Scientist: What surface does the binder cover?

Colleague: A helical face of UPF0358 protein LCA_1078 from Latilactobacillus, where acidic and polar side chains lie beside hydrophobic patches. All structures and outcomes here come from computer prediction, with none measured in a laboratory.

Scientist: The target sequence is: MMIKQETIGYMTLKSDAAKIEALLTKQFDALCLSQCPIIEEIIDTQLFGFTKEVDFAKRVRLISDQEGSQLVNELETRINQLYLEIYQTQAQNEVHRN

The starting design, an 86-residue minibinder, is: SPEEDIDLLQSVLEELQRLGGGSPEDRRVAQKFIFRAARAIVAGDRESERAAYRAFRERLDESDLPDSPLVRFLKEFADRRIAELA

Predicted starting complex, target first:
């Protein structure tokens, strides 16, 4: 079987990022969305924790620096999209109410 | 329109990712100010939106960040929006 060490580490971290994305998606569905500061604190905590996990993986050579940057950038992009989608929907609804 | 203004904020975050550079902490700082601006836009509060961009601009000035395409882009965006919302 041809599974590189970096492939296993990368896929594990990608799975962790997917769990964070799923958590935030559920929080958006369950909370009073962008008007609730709790979701922003959860985002901050999750990004900090994930970044530290990636830093550890880089230090022990489980992933490359470029792989670490890609993982963090991809998660940041997903979170930004999820968060601003709420405000996009609210902005569309405000236009139609008048 | 608020919808167009939120689209603009999405484009700024996308450009931030495209330009690269900066630390995750730098990107998180930018993200926080963009989220603050988005809340102000939906609330119809132009002064709060303007204040978010001013605070961001001041944060960029207070940092010892080296001049980079990313930093220049963020400063230019903030300065433009501050002027437009005057």
């Amino acid at each position: 079987m041809m599974i590189k060490q970096e492939t296993i580490g990368y896929m594990t971290l990608k799975s962790d990022a997917a769990k964070i994305e799923a958590l935030l998606t559920k929080q958006f569905d369950a909370l009073c969305l962008s008007q609730c500061p709790i979701i922003e604190e959860i985002i901050d905590t999750q990004l900090f924790g994930f970044t530290k996990e990636v830093d550890f993986a880089k230090r022990v050579r489980l992933i490359s620096d470029q792989e670490g940057s890609q993982l963090v950038n991809e998660l940041e992009t997903r979170i930004n999209q999820l968060y601003l989608e709420i405000y996009q929907t609210q902005a569309q609804n405000e236009v139609h109410r008048n | 329109s608020p919808e167009e203004d939120i689209d603009l904020l999405q484009s700024v975050l996308e450009e931030l990712q495209r330009l690269g550079g900066g630390s995750p902490e730098d990107r998180r700082v930018a993200q926080k100010f963009i989220f603050r601006a988005a809340r102000a836009i939906v609330a119809g509060d132009r002064e709060s939106e303007r204040a978010a961009y001013r605070a961001f601009r001041e944060r960029l000035d207070e940092s010892d960040l080296p001049d980079s395409p990313l930093v220049r882009f963020l400063k230019e965006f903030a300065d433009r929006r501050i002027a437009e919302l005057a």

The first trial makes p.Gln17Asp and p.Gln31Arg in the binder. Gln17, in helix 1, hydrogen-bonds to target Glu76, and Gln31, in helix 2, to target Asn80. What happens?

Colleague: The variant underperforms in silico, so the starting design remains the baseline. The binder shifts, Arg31 hydrogen-bonds to target Thr77, and Asp17 has no lasting contact. A short acid is probably a poor partner for target Glu76.

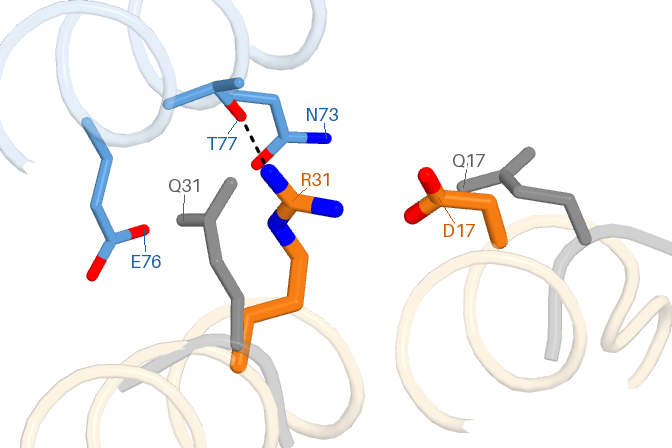
Binder p.Gln31Arg and p.Gln17Asp near target Asn73, Glu76 and Thr77, with the old binder overlaid on the new pose, old side chains gray, new ones orange and target residues blue. The close-ups each come from a single predicted structure, whose polar contacts are dashed; a bond that most other predictions lack is treated as absent in the text.

Scientist: What about p.Glu3Val with p.Lys32Arg? Binder Glu3 packs against and hydrogen-bonds to target Gln92, while Lys32 forms a salt bridge with target Asp44.

Colleague: Predicted affinity is lower. Val3 touches target Ala91 and Gln92 but cannot make the side-chain hydrogen bond. Arg32 keeps the bridge, yet binder Gln31 loses target Asn80. The lost polar contacts may outweigh the added packing.

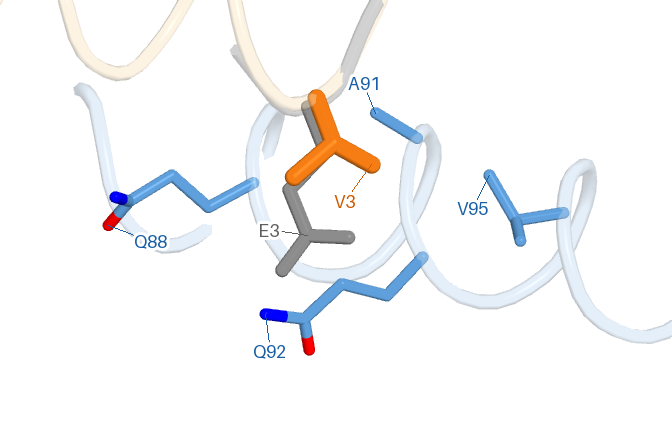
Binder p.Glu3Val near target Gln88, Ala91 and Gln92.

Scientist: Next come p.Pro24Tyr and p.Gln31Arg. In helix 2, binder Pro24 rests on target Thr51, and Gln31 bonds to target Asn80.

Colleague: This pair outperforms in silico and becomes the baseline. Tyr24 packs against target Leu47, Phe48, Thr51 and Glu76, and hydrogen-bonds to the Phe48 backbone. Arg31 takes over the salt bridge to target Asp44 from binder Lys32. The large ring plausibly covers hydrophobic surface beyond proline's reach, though neither change appears alone.

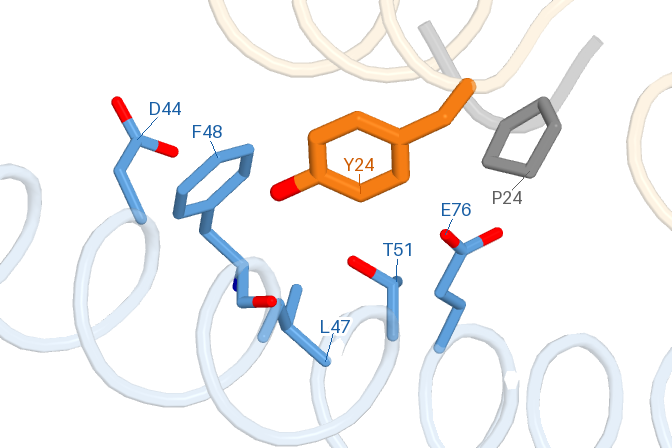
Binder p.Pro24Tyr among target Asp44, Leu47, Phe48, Thr51 and Glu76.

Scientist: And p.Ile6Glu with p.Val42Ile? Binder Ile6 lies against target Tyr87 and Gln88, and Val42 against target Tyr87 and Gln90.

Colleague: They are expected to reduce affinity sharply, and the binder cannot be placed reliably. A charge beside the target's aromatic ring may be costly, or isoleucine may crowd it.

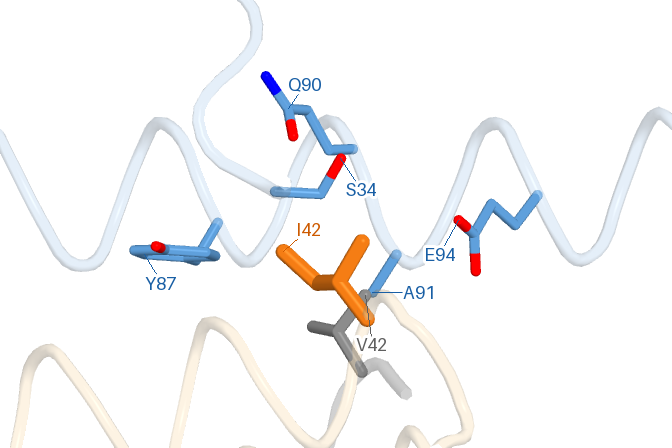
Binder p.Val42Ile near target Tyr87, Gln90 and Ala91.

Scientist: How about p.Glu14Asp and p.Arg27Ala? Binder Glu14 only grazes target Gln81, while Arg27 packs against target Glu76 and forms a salt bridge with it.

Colleague: Predicted affinity is far lower, with no trustworthy binding arrangement. Alanine has neither arginine's reach nor its charge, making it the likelier cause.

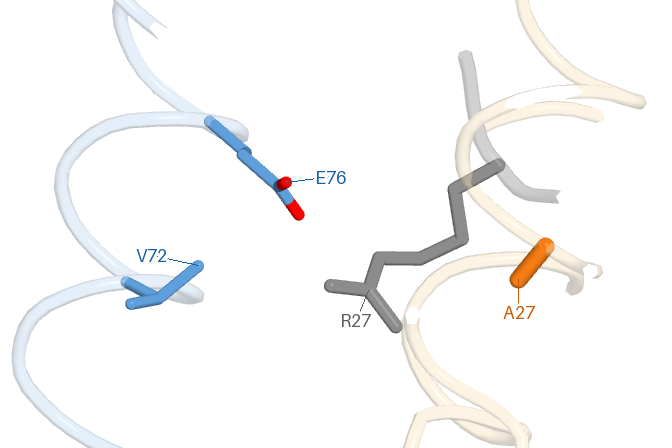
Binder p.Arg27Ala near target Val72 and Glu76.

Scientist: Then p.Arg27Gln with p.Arg28Asp? These binder arginines pair with target Glu76 and Asp44, respectively.

Colleague: The design underperforms badly in silico, and its position on the target is uncertain. Removing both positive charges and adding a negative one probably suits this acidic surface poorly.

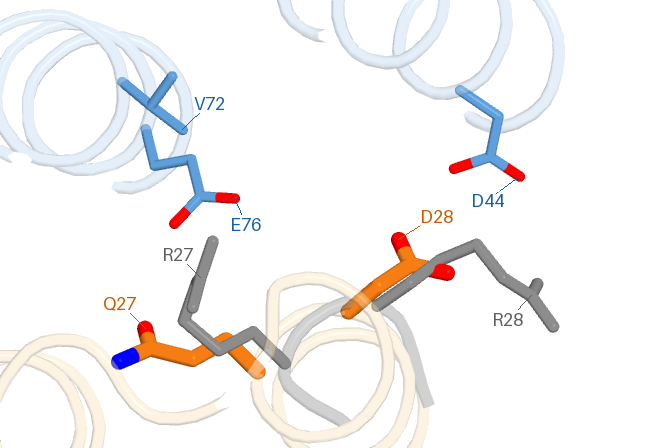
Binder p.Arg28Asp and p.Arg27Gln near target Asp44, Val72 and Glu76.

Scientist: What of p.Glu3Ser and p.Asp7Ser, in helix 1? Binder Glu3 bonds to target Gln92, and Asp7 now just brushes target Gln88.

Colleague: Together they are expected to enhance affinity, and they join the baseline. Both serines hydrogen-bond to target Gln88, Ser3 through its backbone too, and binder Arg39 gains packing against target Cys36. Small hydroxyl groups seem to fit the glutamine, and shedding negative charge may help against an acidic target.

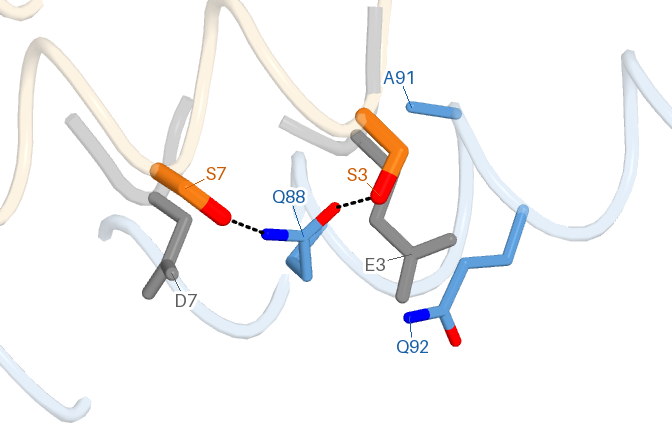
Binder p.Glu3Ser and p.Asp7Ser near target Gln88, Ala91 and Gln92.

Scientist: Now take p.Leu70Gln and p.Ala83Glu, in the binder's helix 4. Neither original residue steadily touches the target.

Colleague: Predicted affinity drops. The replacements make no steady contact either, yet binder Tyr24 loses its bond to target Phe48, and Arg27 and Arg39 lose some packing. Direct contacts don't explain this; the binder's own fold may be disturbed.

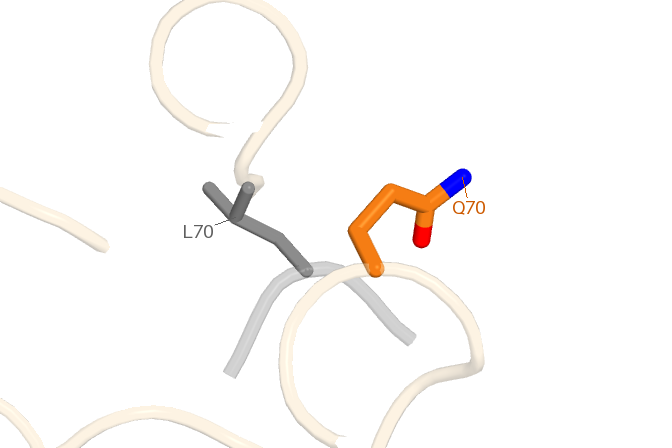
Binder p.Leu70Gln, with the old binder overlaid on the new pose and no target residue near enough to draw.

Scientist: And p.Ser11Glu with p.Phe35Met? Binder Ser11 has no stable contact, while Phe35, in helix 2, packs against target Glu40, Tyr83 and Leu84.

Colleague: That combination underperforms in silico. Glu11 stays out of contact, and Met35 touches target Glu40, Ile43 and Tyr83 but loses Leu84. A flexible chain may fill this space less well than a flat ring.

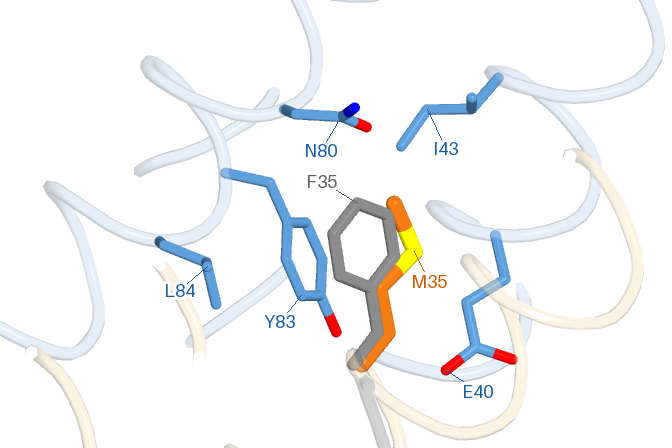
Binder p.Phe35Met among target Glu40, Ile43, Tyr83 and Leu84.

Scientist: Suppose p.Phe35Met comes with p.Gln17Ser. Binder Phe35 has those same partners, and the Gln17 backbone now hydrogen-bonds to target Asn73.

Colleague: Here predicted affinity is much lower. Ser17 only skims target Asn73 and Thr77, and Met35 again misses target Leu84. Loosening both helices may compound the cost.

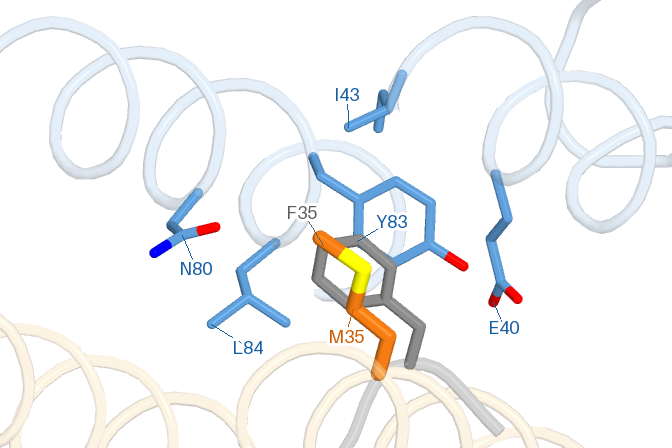
Binder p.Phe35Met near target Glu40, Tyr83 and Leu84.

Scientist: And p.Phe35Met, at that same packing site, with p.Glu76Arg? This is the binder's own Glu76, in helix 4, without steady target contact.

Colleague: The pair is expected to reduce affinity. Arg76 finds no partner, Met35 lacks target Leu84, and binder Tyr24 loses its bond to target Phe48. The recurring loss of Leu84 points toward methionine, without isolating it.

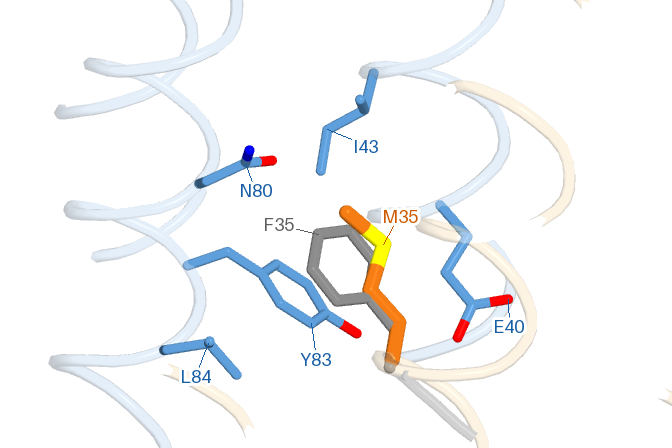
Binder p.Phe35Met beside target Glu40, Asn80, Tyr83 and Leu84.

Scientist: What about p.Arg27Met and p.Phe35Trp? Binder Arg27 pairs with target Glu76, and Phe35 sits against target Glu40, Tyr83 and Leu84.

Colleague: In silico, they underperform by a wide margin. Met27 has no lasting contact. Trp35 packs against target Ile43, Ile79 and Tyr83 and hydrogen-bonds to Asn80, but leaves Leu84. Binder Arg31 swaps target Asp44 for Glu76. The new contacts apparently cannot replace the original arrangement.

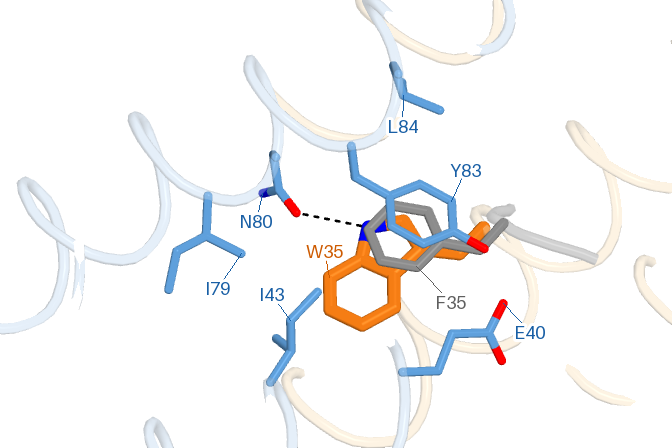
Binder p.Phe35Trp among target Ile43, Ile79, Asn80, Tyr83 and Leu84.

Scientist: How do p.Arg27Tyr and p.Lys32Tyr fare? Binder Arg27 bridges to target Glu76, while Lys32 now hardly reaches target Asp44.

Colleague: Predicted affinity falls steeply. Tyr27 still packs against target Glu76 and Tyr32 meets target Glu40, but neutral rings cannot form salt bridges. Packing alone seems insufficient at these acids.

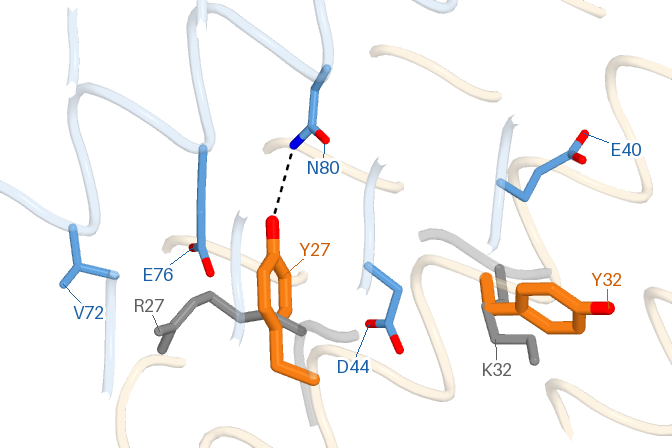
Binder p.Arg27Tyr and p.Lys32Tyr near target Glu40, Asp44 and Glu76.

Scientist: Consider p.Gln17Asn with p.Arg39Trp. Binder Gln17 bonds to target Asn73; Arg39, in helix 2, packs against target Cys36 and Tyr87 and pairs with Glu40.

Colleague: These are expected to reduce affinity greatly. Asn17 bonds to target Thr77 instead, and Trp39 retains only target Tyr87, although binder Arg36 picks up Glu40. Arginine probably suits position 39 by combining a long packing chain with a charged tip.

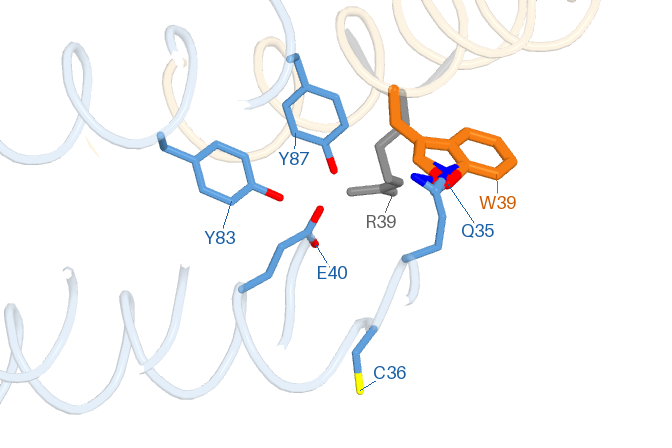
Binder p.Arg39Trp near target Cys36, Glu40 and Tyr87.

Scientist: And p.Glu14Ile with p.Arg27Lys? Binder Glu14 brushes target Gln81, and Arg27 holds target Glu76.

Colleague: The variant underperforms heavily in silico. Neither new residue keeps a steady contact, and binder Tyr24 loses target Leu47 and its bond to Phe48, though Arg31 gains a bridge to target Glu76. Charge alone seems inadequate at position 27; arginine's longer reach and broad tip may matter.

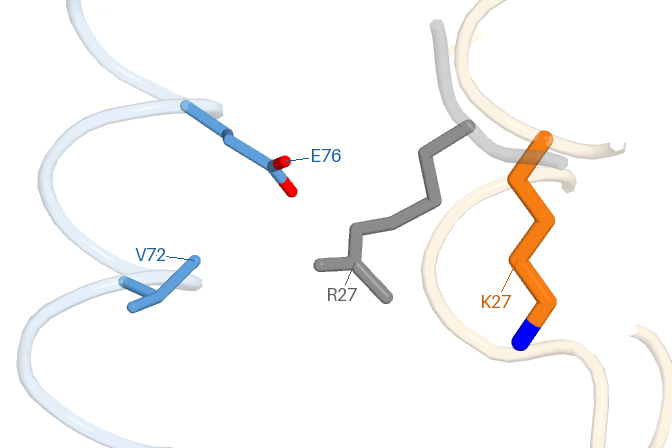
Binder p.Arg27Lys near target Val72 and Glu76.

Scientist: What about p.Gln17Pro and p.Arg28Glu? Binder Gln17 bonds through its backbone to target Asn73, and Arg28 forms a salt bridge with target Asp44.

Colleague: Predicted affinity is lower. Pro17 touches target Asn73 without the hydrogen bond, and Glu28 puts a negative charge beside target Asp44. Repulsion is a likely contributor, and proline may strain helix 1.

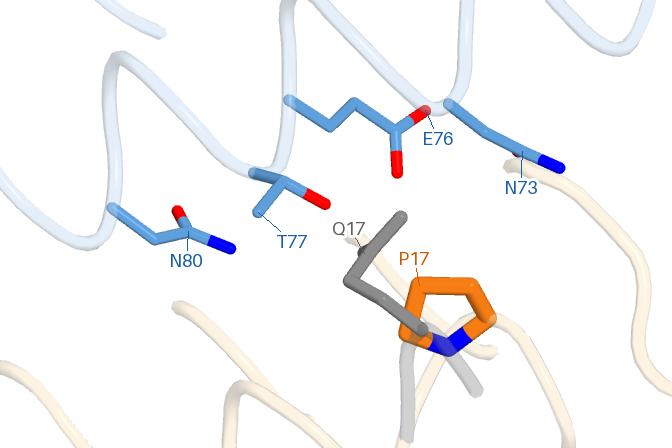
Binder p.Gln17Pro near target Asn73, Glu76 and Thr77.

Scientist: And p.Arg27Asn with p.Phe35Asn? Binder Arg27 pairs with target Glu76, and Phe35 covers target Glu40, Tyr83 and Leu84.

Colleague: They are expected to reduce affinity substantially. Asn27 hydrogen-bonds to target Asn73, Asn35 touches only target Tyr83, and binder Tyr24 loses contacts too. Short, neutral amides probably replace neither the salt bridge nor the ring's packing.

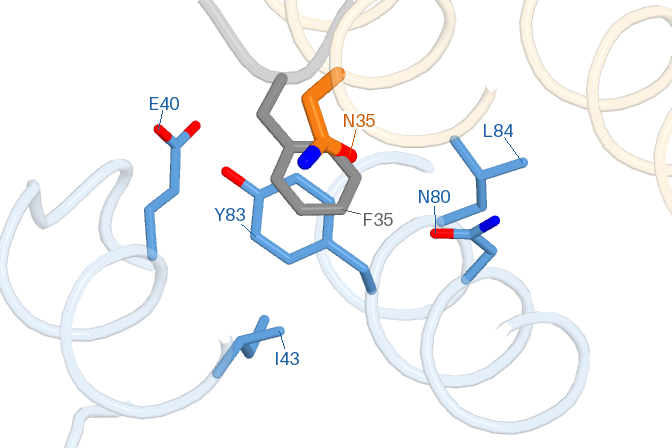
Binder p.Phe35Asn near target Glu40, Tyr83 and Leu84.

Scientist: Which design is best overall?

Colleague: The baseline carrying p.Glu3Ser, p.Asp7Ser, p.Pro24Tyr and p.Gln31Arg. Its predicted affinity is far higher than the starting design's, and its interface is modelled with confidence.

Its sequence is: SPSEDISLLQSVLEELQRLGGGSYEDRRVARKFIFRAARAIVAGDRESERAAYRAFRERLDESDLPDSPLVRFLKEFADRRIAELA

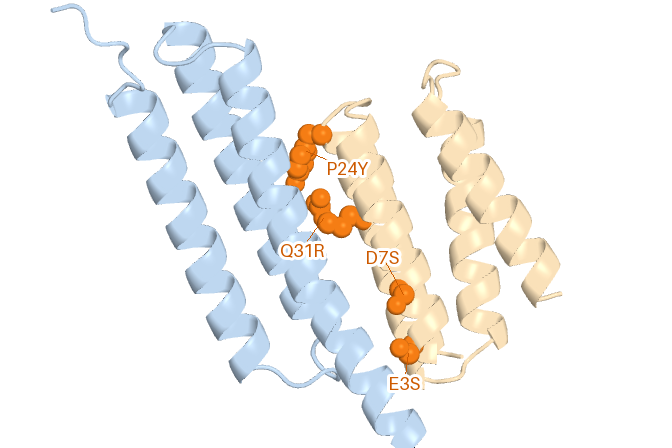
The whole final complex, with the target pale blue, the binder pale orange and side chains that differ from the start as orange spheres.

Scientist: So what does this target want from a binder?

Colleague: The predictions favor arginines along helix 2 facing the target's acids: binder Arg27 at Glu76, Arg28 and Arg31 at Asp44, and Arg39 at Glu40. They favor binder Tyr24 against target Leu47, Phe48 and Thr51, and binder Phe35 against target Tyr83 and Leu84. Nonpolar binder Ile6, Ala38 and Val42 surround target Tyr87. On the polar side, small serines at binder positions 3 and 7 suit target Gln88, and glutamine fares best of the residues tried at 17.

Because changes come in pairs, individual preferences remain inferences. Still, the predictions argue against acids at binder positions 6, 17 and 28, against replacing Phe35 or Arg39, and against assuming that helix 4 can be changed freely. Most consistently they favor keeping Arg27, since every design replacing it, even with lysine, has far lower predicted affinity.